# Substitutions in a minibinder against an Imm63 family immunity protein

The target is an Imm63 family immunity protein from Leptospira wolffii.

Target sequence: MKQEGAKRITIKTIEALVHKMGKTINAKTIDLPKFRYSGDFAFPYVEVNDKGLHYMIAERGEEIRRDTTNNLDDLLYIIFKDVAFNIAARYELANRIPDSDPRRQTFAMRKEILEKLNFNWGKKIQIELNKILSEYPFDDFAQKRGGLCNEYRKNGLSNAETWAKACEKYPLPKPSI

Starting binder sequence: MEELVEDAAELFEDNDVYFPDPEEAFTALIRFVAGLVDLDEDDYDDIMAAAKRAARRYMRRRR

In silico complex, binder last:
């Protein structure tokens, strides 16, 4: 990106760049953040001011999340982690595999999308996803457990009774403590 | 859709189910609801939006 004089990165430049990058990965408009103003409903938006570059989420006028950086690459990574997640999640919904943890598909796809945009982003997300899997291994029983929970609740069991019985039949991949 | 997602979130909260980030909470909520109803293409954007809101609300309570 060219700068004339000592000009700062502008929201207009960020918006144009995000749309250009989103096109290369076939992102829908709804997959991208808003720019300049909150759309509320916990939808992410990007703002630039004297304090830096911001990625924000607000609901009912209350700030839920604010990530602030002075580095454009850091901001774009934050933005496109969410974009890649949205694309992969939608793909998985349209291509569900019975009795398989959706993360088997979505983790691979999120890495591929980010890697296409920036090779180092592919490495960064892979480290983050591996850490998640070390603590939260693939859970191929989740859908069956959910269905059994629904049956128990219809039969009048409490949430605690429901969860305990469903987990007895369809155990979590690691013991809960 | 939003009611189904909120019912799932309540079940998880009542049982102290925790997630490391909003994406994991989202995935758990969507997987749970997808086990209850058939989703078609017209539902995807609505269920994703509902699950994202619920997941972010759920994570505000994390430790």
């Amino acid at each position: 990106m060219k700068q004339e004089g000592a000009k700062r990165i502008t929201i207009k430049t960020i918006e144009a760049l995000v749309h250009k990058m989103g096109k290369t990965i076939n992102a829908k408009t709804i997959d991208l953040p808003k720019f300049r103003y909150s759309g509320d409903f916990a939808f992410p938006y990007v703002e630039v001011n004297d304090k830096g570059l911001h990625y924000m989420i607000a609901e009912r006028g209350e700030e839920i999340r604010r990530d602030t950086t002075n580095n454009l690459d850091d901001l774009l990574y934050i933005i496109f982690k969410d974009v890649a997640f949205n694309i992969a999640a939608r793909y998985e919904l349209a291509n569900r595999i019975p009795d398989s943890d959706p993360r088997r598909q979505t983790f691979a796809m999120r890495k591929e999308i980010l890697e296409k945009l920036n090779f180092n982003w592919g490495k960064k997300i892979q480290i983050e996803l591996n850490k998640i899997l070390s603590e939260y291994p693939f859970d191929d029983f989740a859908q069956k457990r959910g269905g059994l929970c629904n049956e128990y609740r219809k039969n009048g069991l409490s949430n605690a009774e429901t969860w305990a019985k469903a987990c007895e039949k369809y155990p979590l991949p690691k013991p809960s403590i | 859709m939003e009611e189904l997602v909120e019912d799932a979130a309540e079940l998880f909260e009542d049982n102290d189910v925790y997630f490391p980030d909003p994406e994991e909470a989202f995935t758990a909520l969507i997987r749970f609801v997808a086990g209850l109803v058939d989703l078609d293409e017209d539902d995807y954007d609505d269920i994703m939006a509902a699950a994202k809101r619920a997941a972010r609300r759920y994570m505000r309570r994390r430790r």

Every structure here is predicted, and every outcome is inferred from those predictions rather than measured.

## Trial 1: D7K + R53S

Binder D7 hydrogen-bonds through its backbone to target R153, and binder R53 rests against target F41. What happens with lysine at 7 and serine at 53?

Result: The pair is computed to be strongly unfavorable, so the starting design remains the incumbent. The variant cannot be placed reliably on the target, which leaves the cause open.

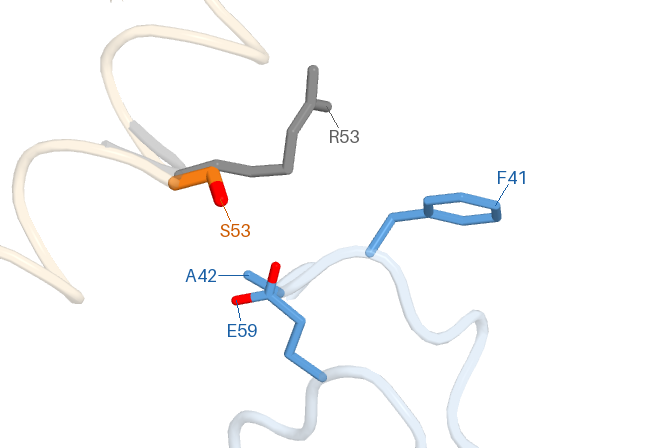
R53S overlaid on the incumbent's pose, with the old side chain gray, the new one orange, and target F41, A42 and E59 blue. In every panel, a dashed line is a polar contact in that particular model; some don't hold up in repeat predictions, and the text doesn't count them.

## Trial 2: N15H

In helix 1, binder N15 hydrogen-bonds to the backbone of target N159 and touches target W163. How does histidine compare?

Result: Histidine is computed to be highly unfavorable and is discarded. It touches both residues but loses the hydrogen bond, and the bond from binder D7 to target R153 also disappears. The ring probably cannot reproduce the bonding geometry of the smaller amide.

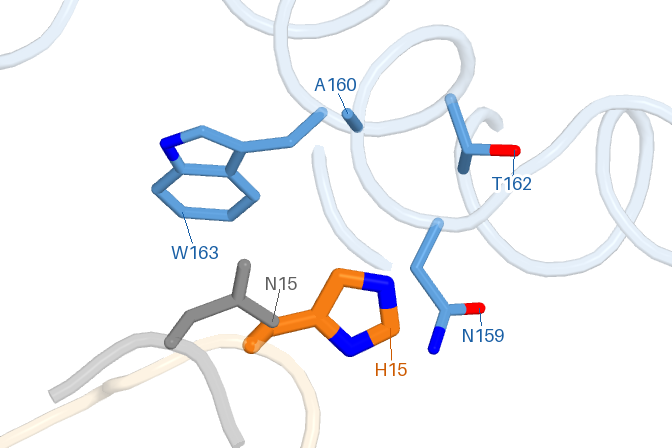
N15H beside target N159, A160, T162 and W163.

## Trial 3: E23N

Binder E23, in helix 2, lies against target F85 and near the similarly charged target D82. What does asparagine do here?

Result: E23N is computed to be favorable and joins the incumbent. N23 keeps the F85 contact, and removing the charge may ease repulsion from D82. Shifts elsewhere could also matter: binder R60 gains a salt bridge to target E59, while binder K52 loses one to D82.

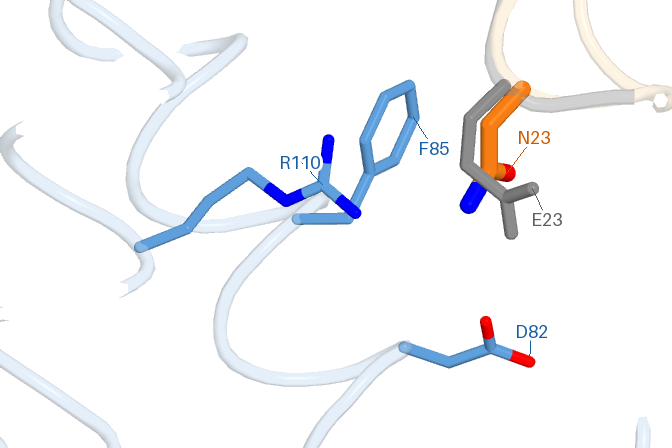
E23N with target D82, F85 and R110.

## Trial 4: F32Y + R53M + R57S

Binder F32 sits against target G146 and C149. In helix 3, binder R53 touches target F41, and binder R57 pairs with target E59. What follows from adding a hydroxyl to the ring and replacing both arginines?

Result: The set is computed to be very unfavorable and is dropped. Y32 keeps the same partners, but M53 only grazes the target and S57 has no lasting contact. Losing positive charge near E59 is a plausible cause, though the hydroxyl may share the blame.

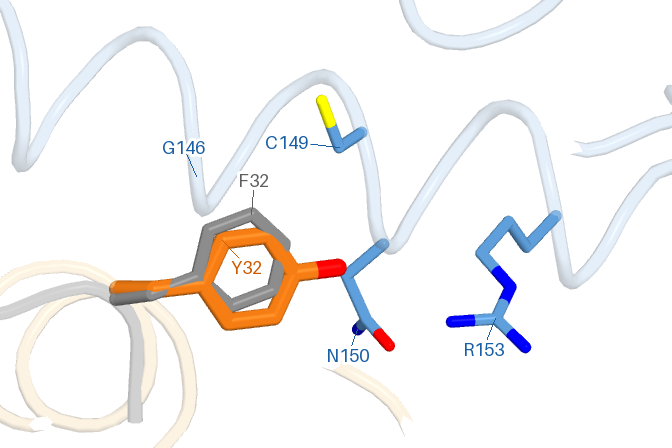
F32Y among target G146, C149, N150 and R153.

## Trial 5: Y44H

Binder Y44, in helix 3, contacts target L93 and A94 and hydrogen-bonds to the L93 backbone. Does a smaller ring matter?

Result: The substitution is computed to be about neutral, and the incumbent keeps Y44. Histidine makes the same contacts, including the hydrogen bond, which suggests that either polar ring can serve.

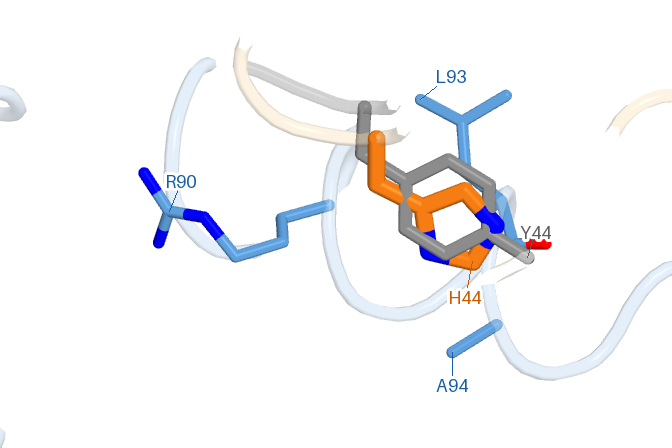
Y44H next to target R90, L93 and A94.

## Trial 6: F12M + N15F + R60E

Binder F12 and N15 both touch target W163, and N15 bonds to the backbone of target N159. Binder R60 pairs with target E59 and touches target I64. How do methionine, phenylalanine and glutamate fare in their places?

Result: Together they are computed to be strongly unfavorable and are set aside. No dependable binding pose emerges. On chemical grounds, F15 cannot make the side-chain hydrogen bond and E60 may repel E59.

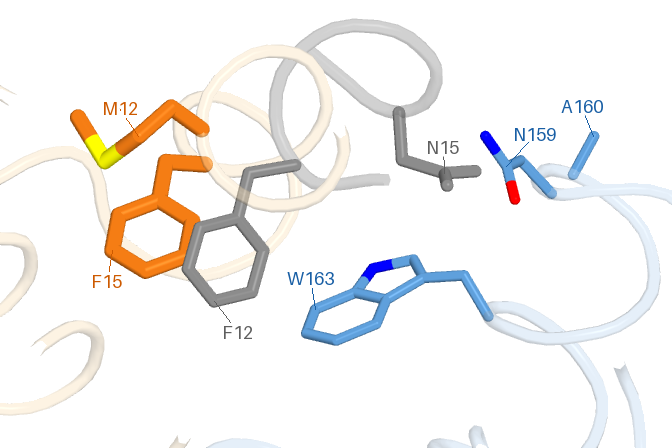
N15F and F12M overlaid on the incumbent's pose, near target N159, A160 and W163.

## Trial 7: N23D + I47L

Binder N23 lies against target F85, while binder I47 just brushes target L93. What comes of aspartate at 23 and leucine at 47?

Result: This pair is computed to be unfavorable by a wide margin, and the incumbent stands. D23 keeps the F85 contact and forms a salt bridge with target R110, but sits near the negative target D82. L47 still only brushes L93. These mixed changes do not explain so large a loss.

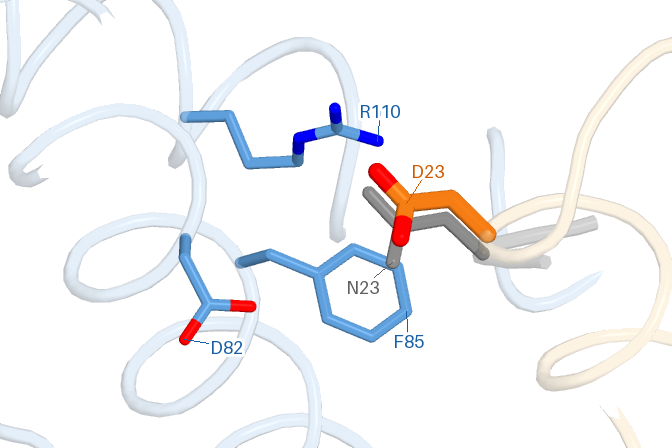
N23D with target D82, F85 and R110.

## Trial 8: E13A + Y44H

Binder E13 has no consistent target contact, and binder Y44 meets target L93 and A94. What happens when alanine at 13 accompanies histidine at 44?

Result: The combination is computed to be roughly neutral and is not kept. H44 touches both residues but this time lacks the bond to the L93 backbone, suggesting that bond is dispensable. A13 stays off the interface.

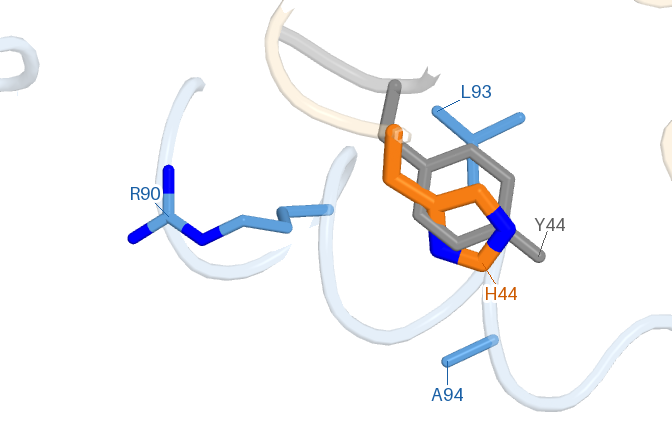
Y44H against target R90, L93 and A94.

## Trial 9: D7Y + E24M

The backbone of binder D7 bonds to target R153. Binder E24 forms a salt bridge with target R103 and touches target I132. What if both acids become uncharged?

Result: The change is computed to be sharply unfavorable and is discarded. Y7 rests on R153 without the hydrogen bond, and M24 touches target R103, I132 and Y136. The added packing probably fails to repay the lost salt bridge, though Y7 may contribute.

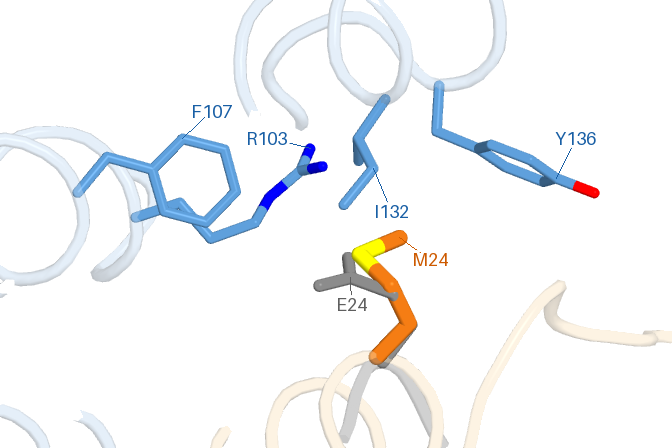
E24M among target R103, F107, I132 and Y136.

## Trial 10: N15H + R56K

Binder N15 engages target N159 and W163, and binder R56 leans on target I57. How do histidine at 15 and lysine at 56 compare?

Result: They are computed to be highly unfavorable, with no reliable pose, and neither is kept. N15H alone is costly in trial 2 and could account for this, so the effect of R56K is unknown.

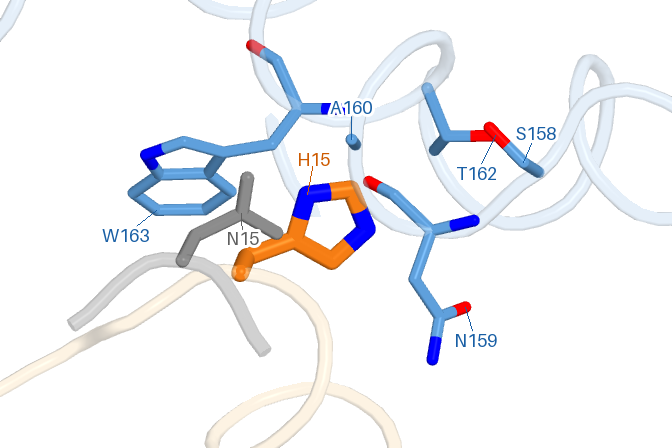
N15H overlaid on the incumbent's pose, with target S158, N159, A160, T162 and W163.

## Trial 11: N23D + I30V + R31T

In helix 2, binder N23 touches target F85 and binder I30 grazes target L93. Binder R31 reaches widely across the target, pairing with E92, hydrogen-bonding to Q143 and the backbones of I97 and S100, and touching P102 and A142. What do aspartate, valine and threonine bring?

Result: The trio is computed to be favorable and gives the new incumbent. T31 keeps contact with A142 and Q143, V30 grazes target L93 and R96, and D23 pairs with target R110 despite nearby D82. Binder A34, L36 and I47 gain contacts, so the shorter side chains may let the binder settle closer. No single substitution can be credited, but D23, also present in trial 7, is evidently tolerated in this setting.

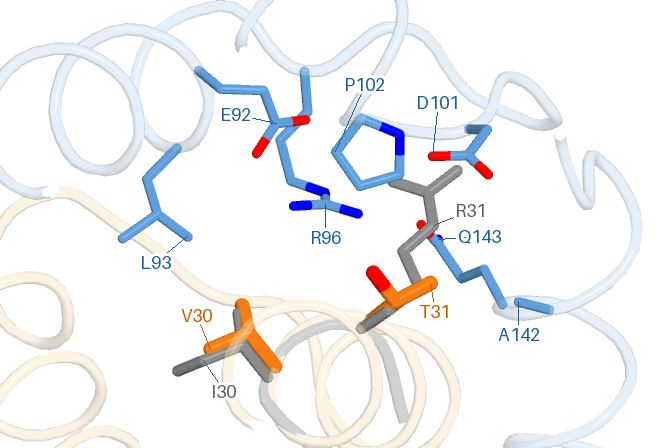
R31T and I30V with target E92, L93, R96, P102, A142 and Q143.

## Trial 12: R60K

Binder R60 now pairs with target E62 and touches target I64. Does lysine behave differently?

Result: Lysine is computed to be essentially neutral, and R60 stays. K60 keeps both interactions, so a long, positive side chain seems sufficient.

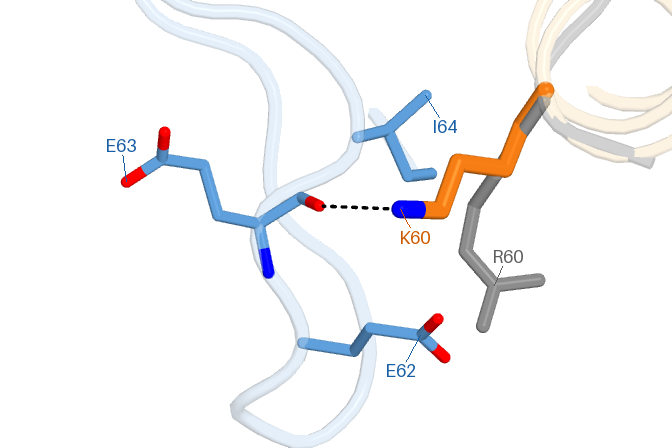
R60K beside target E62, E63 and I64.

## Trial 13: E24R + D45E

Binder E24 pairs with target R103 and touches target I132, while binder D45 only skims target R90. What follows from reversing the first charge and lengthening the second acid?

Result: The pair is computed to be strongly unfavorable and is rejected. E45 gains a salt bridge to R90 and contact with target I30, but R24 puts positive charge beside R103. Turning that attraction into repulsion is the likelier cause.

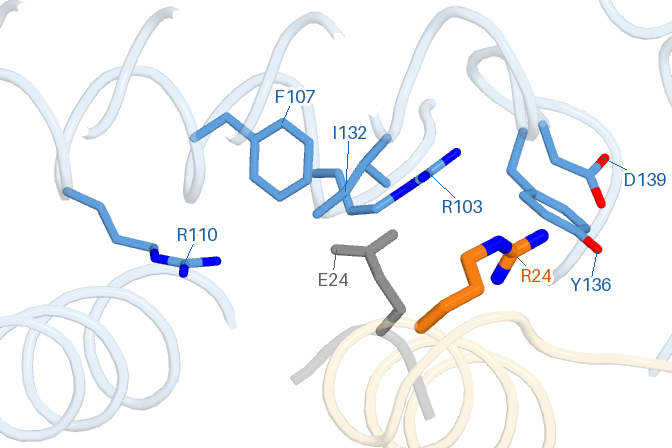
E24R among target R103, F107, R110, I132, Y136 and D139.

## Trial 14: L11T + E24D + D45Y

Binder L11 nestles among target C149, R153, N159 and W163. Binder E24 meets target R103 and I132, and binder D45 skims target R90. What happens when the first two shrink and the third becomes aromatic?

Result: These substitutions are computed to be very unfavorable, leaving the incumbent in place. T11 bonds to R153 and touches W163 but loses C149 and N159, and binder N15 loses its bond to N159. D24 keeps the salt bridge without reaching I132, and Y45 touches target I30. Reduced nonpolar packing at 11 and 24 may be responsible.

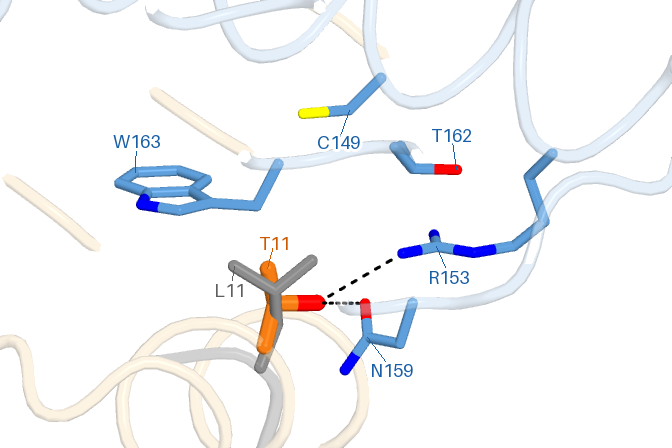
L11T with target C149, R153, N159, T162 and W163.

## Trial 15: D7H

In the incumbent, binder D7 makes only glancing contact with target R153. What does histidine change?

Result: D7H is computed to be about neutral and is not carried forward. H7 lies against R153 and hydrogen-bonds to it, but the extra contact appears to add little.

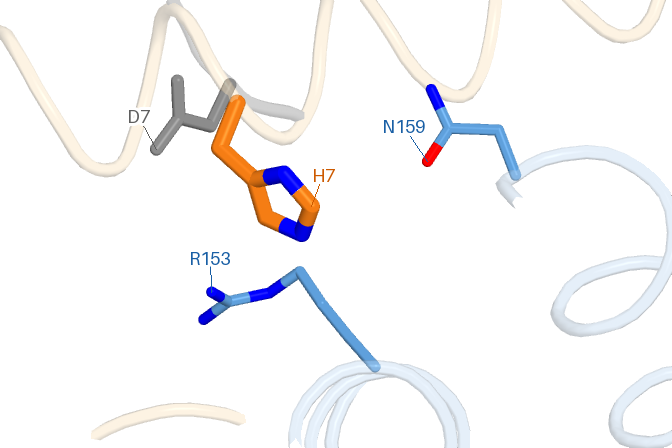
D7H near target R153 and N159.

## Trial 16: G35T + L36A

In helix 2, binder G35 hardly reaches target Q143, G146 and G147, while binder L36 rests on target G146 and N150. What if side-chain bulk shifts from 36 to 35?

Result: The shift is computed to be favorable, and both substitutions enter the incumbent. T35 contacts Q143 and hydrogen-bonds to N150, which A36 only grazes. Elsewhere, binder Y18 gains a bond to target E135. Threonine plausibly fills space that glycine leaves empty, though its effect is not separated from that of L36A.

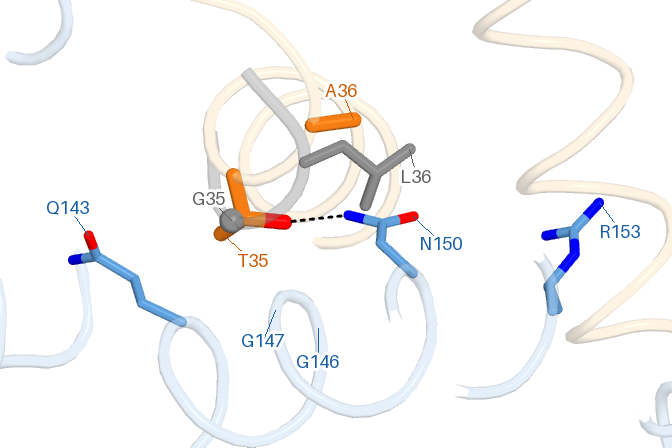
G35T and L36A with target Q143, G146, G147, N150 and R153.

## Trial 17: D23M + F26M + R57W

Binder D23 pairs with target R110 and touches target F85. Binder F26 covers target F85 and A89, and binder R57 skims target E59. How do two methionines and a tryptophan fare?

Result: The set is computed to be unfavorable and is dropped. M23 touches target K81, D82 and F85 but has no salt bridge, M26 loses A89, and W57 lies against E59. The lost charge pair and the lost aromatic ring at 26 could each contribute.

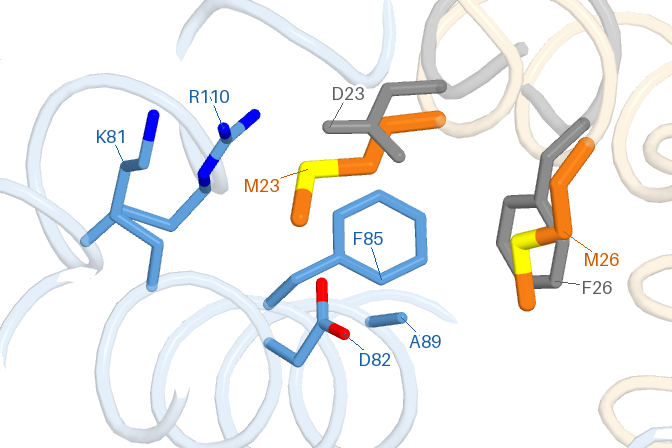
D23M and F26M with target K81, D82, F85, A89 and R110.

## Trial 18: A36L + M48S

Binder A36 grazes target N150, and binder M48, in helix 3, lies among target N86, A89, R90 and L93. What comes of restoring leucine at 36 and placing serine at 48?

Result: The pair is computed to be heavily unfavorable, so the incumbent holds. L36 regains fuller contact with N150, but S48 keeps none of methionine's partners. The vacated patch is the most likely cause.

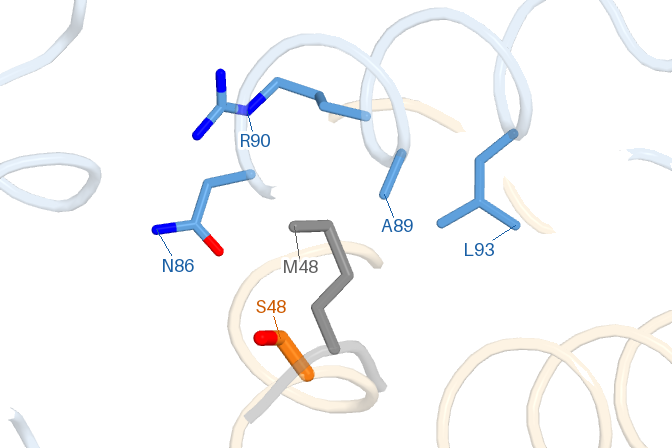
M48S facing target N86, A89, R90 and L93.

## Trial 19: F12Y

Binder F12 rests against target W163. Does an added hydroxyl matter?

Result: Tyrosine is computed to be roughly neutral, and F12 stays. Y12 keeps the W163 contact, suggesting that either aromatic ring suits it.

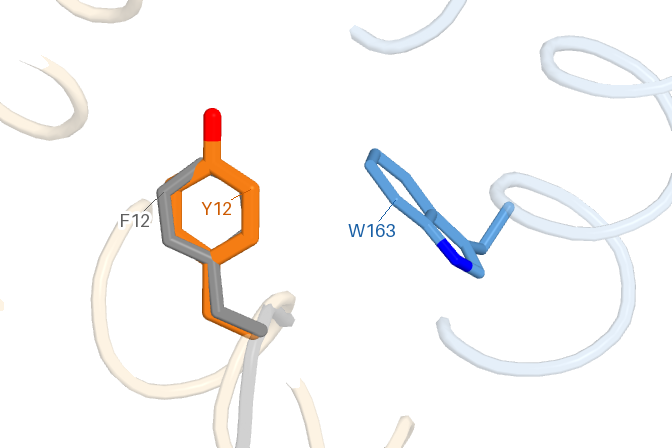
F12Y beside target W163.

## The final design

The best design is the incumbent from trial 16. It differs from the start by E23D + I30V + R31T + G35T + L36A and is computed to be far more favorable, with a confidently predicted interface.

Final binder sequence: MEELVEDAAELFEDNDVYFPDPDEAFTALVTFVATAVDLDEDDYDDIMAAAKRAARRYMRRRR

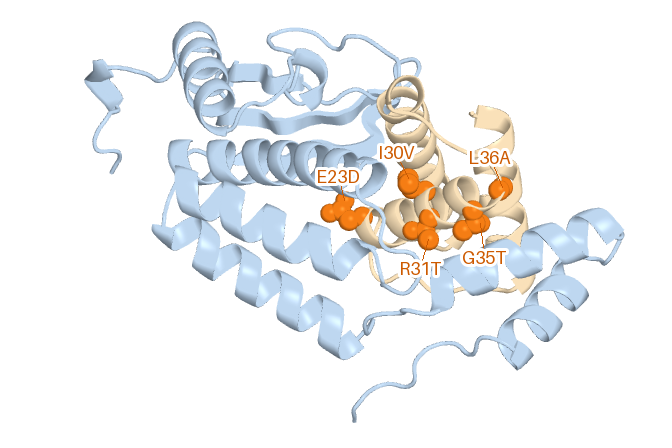
The whole final complex, with the target pale blue, the binder pale orange, and side chains that differ from the start as orange spheres.

## What this target wants from a binder

In helix 1, the predictions favor asparagine at 15, bonding to the backbone of target N159, with leucine at 11 and an aromatic ring at 12 against target W163.

In helix 2, they favor glutamate at 24 facing target R103, and phenylalanine at 26 on target F85 and A89. Position 23, between target D82 and R110, does better with asparagine than glutamate and accepts aspartate in some combinations. Compact residues at 30, 31 and 36 fit well, as does threonine at 35, bonding to target N150.

In helix 3, they favor methionine at 48 against target A89 and L93. Tyrosine or histidine serves at 44, and arginine or lysine at 60.

The predictions argue most directly against histidine at 15. They also disfavor designs that lose the acid at 24, put small polar residues at 11 or 48, or strip positive charge from the end of helix 3, although those lessons come from combined substitutions and are less certain.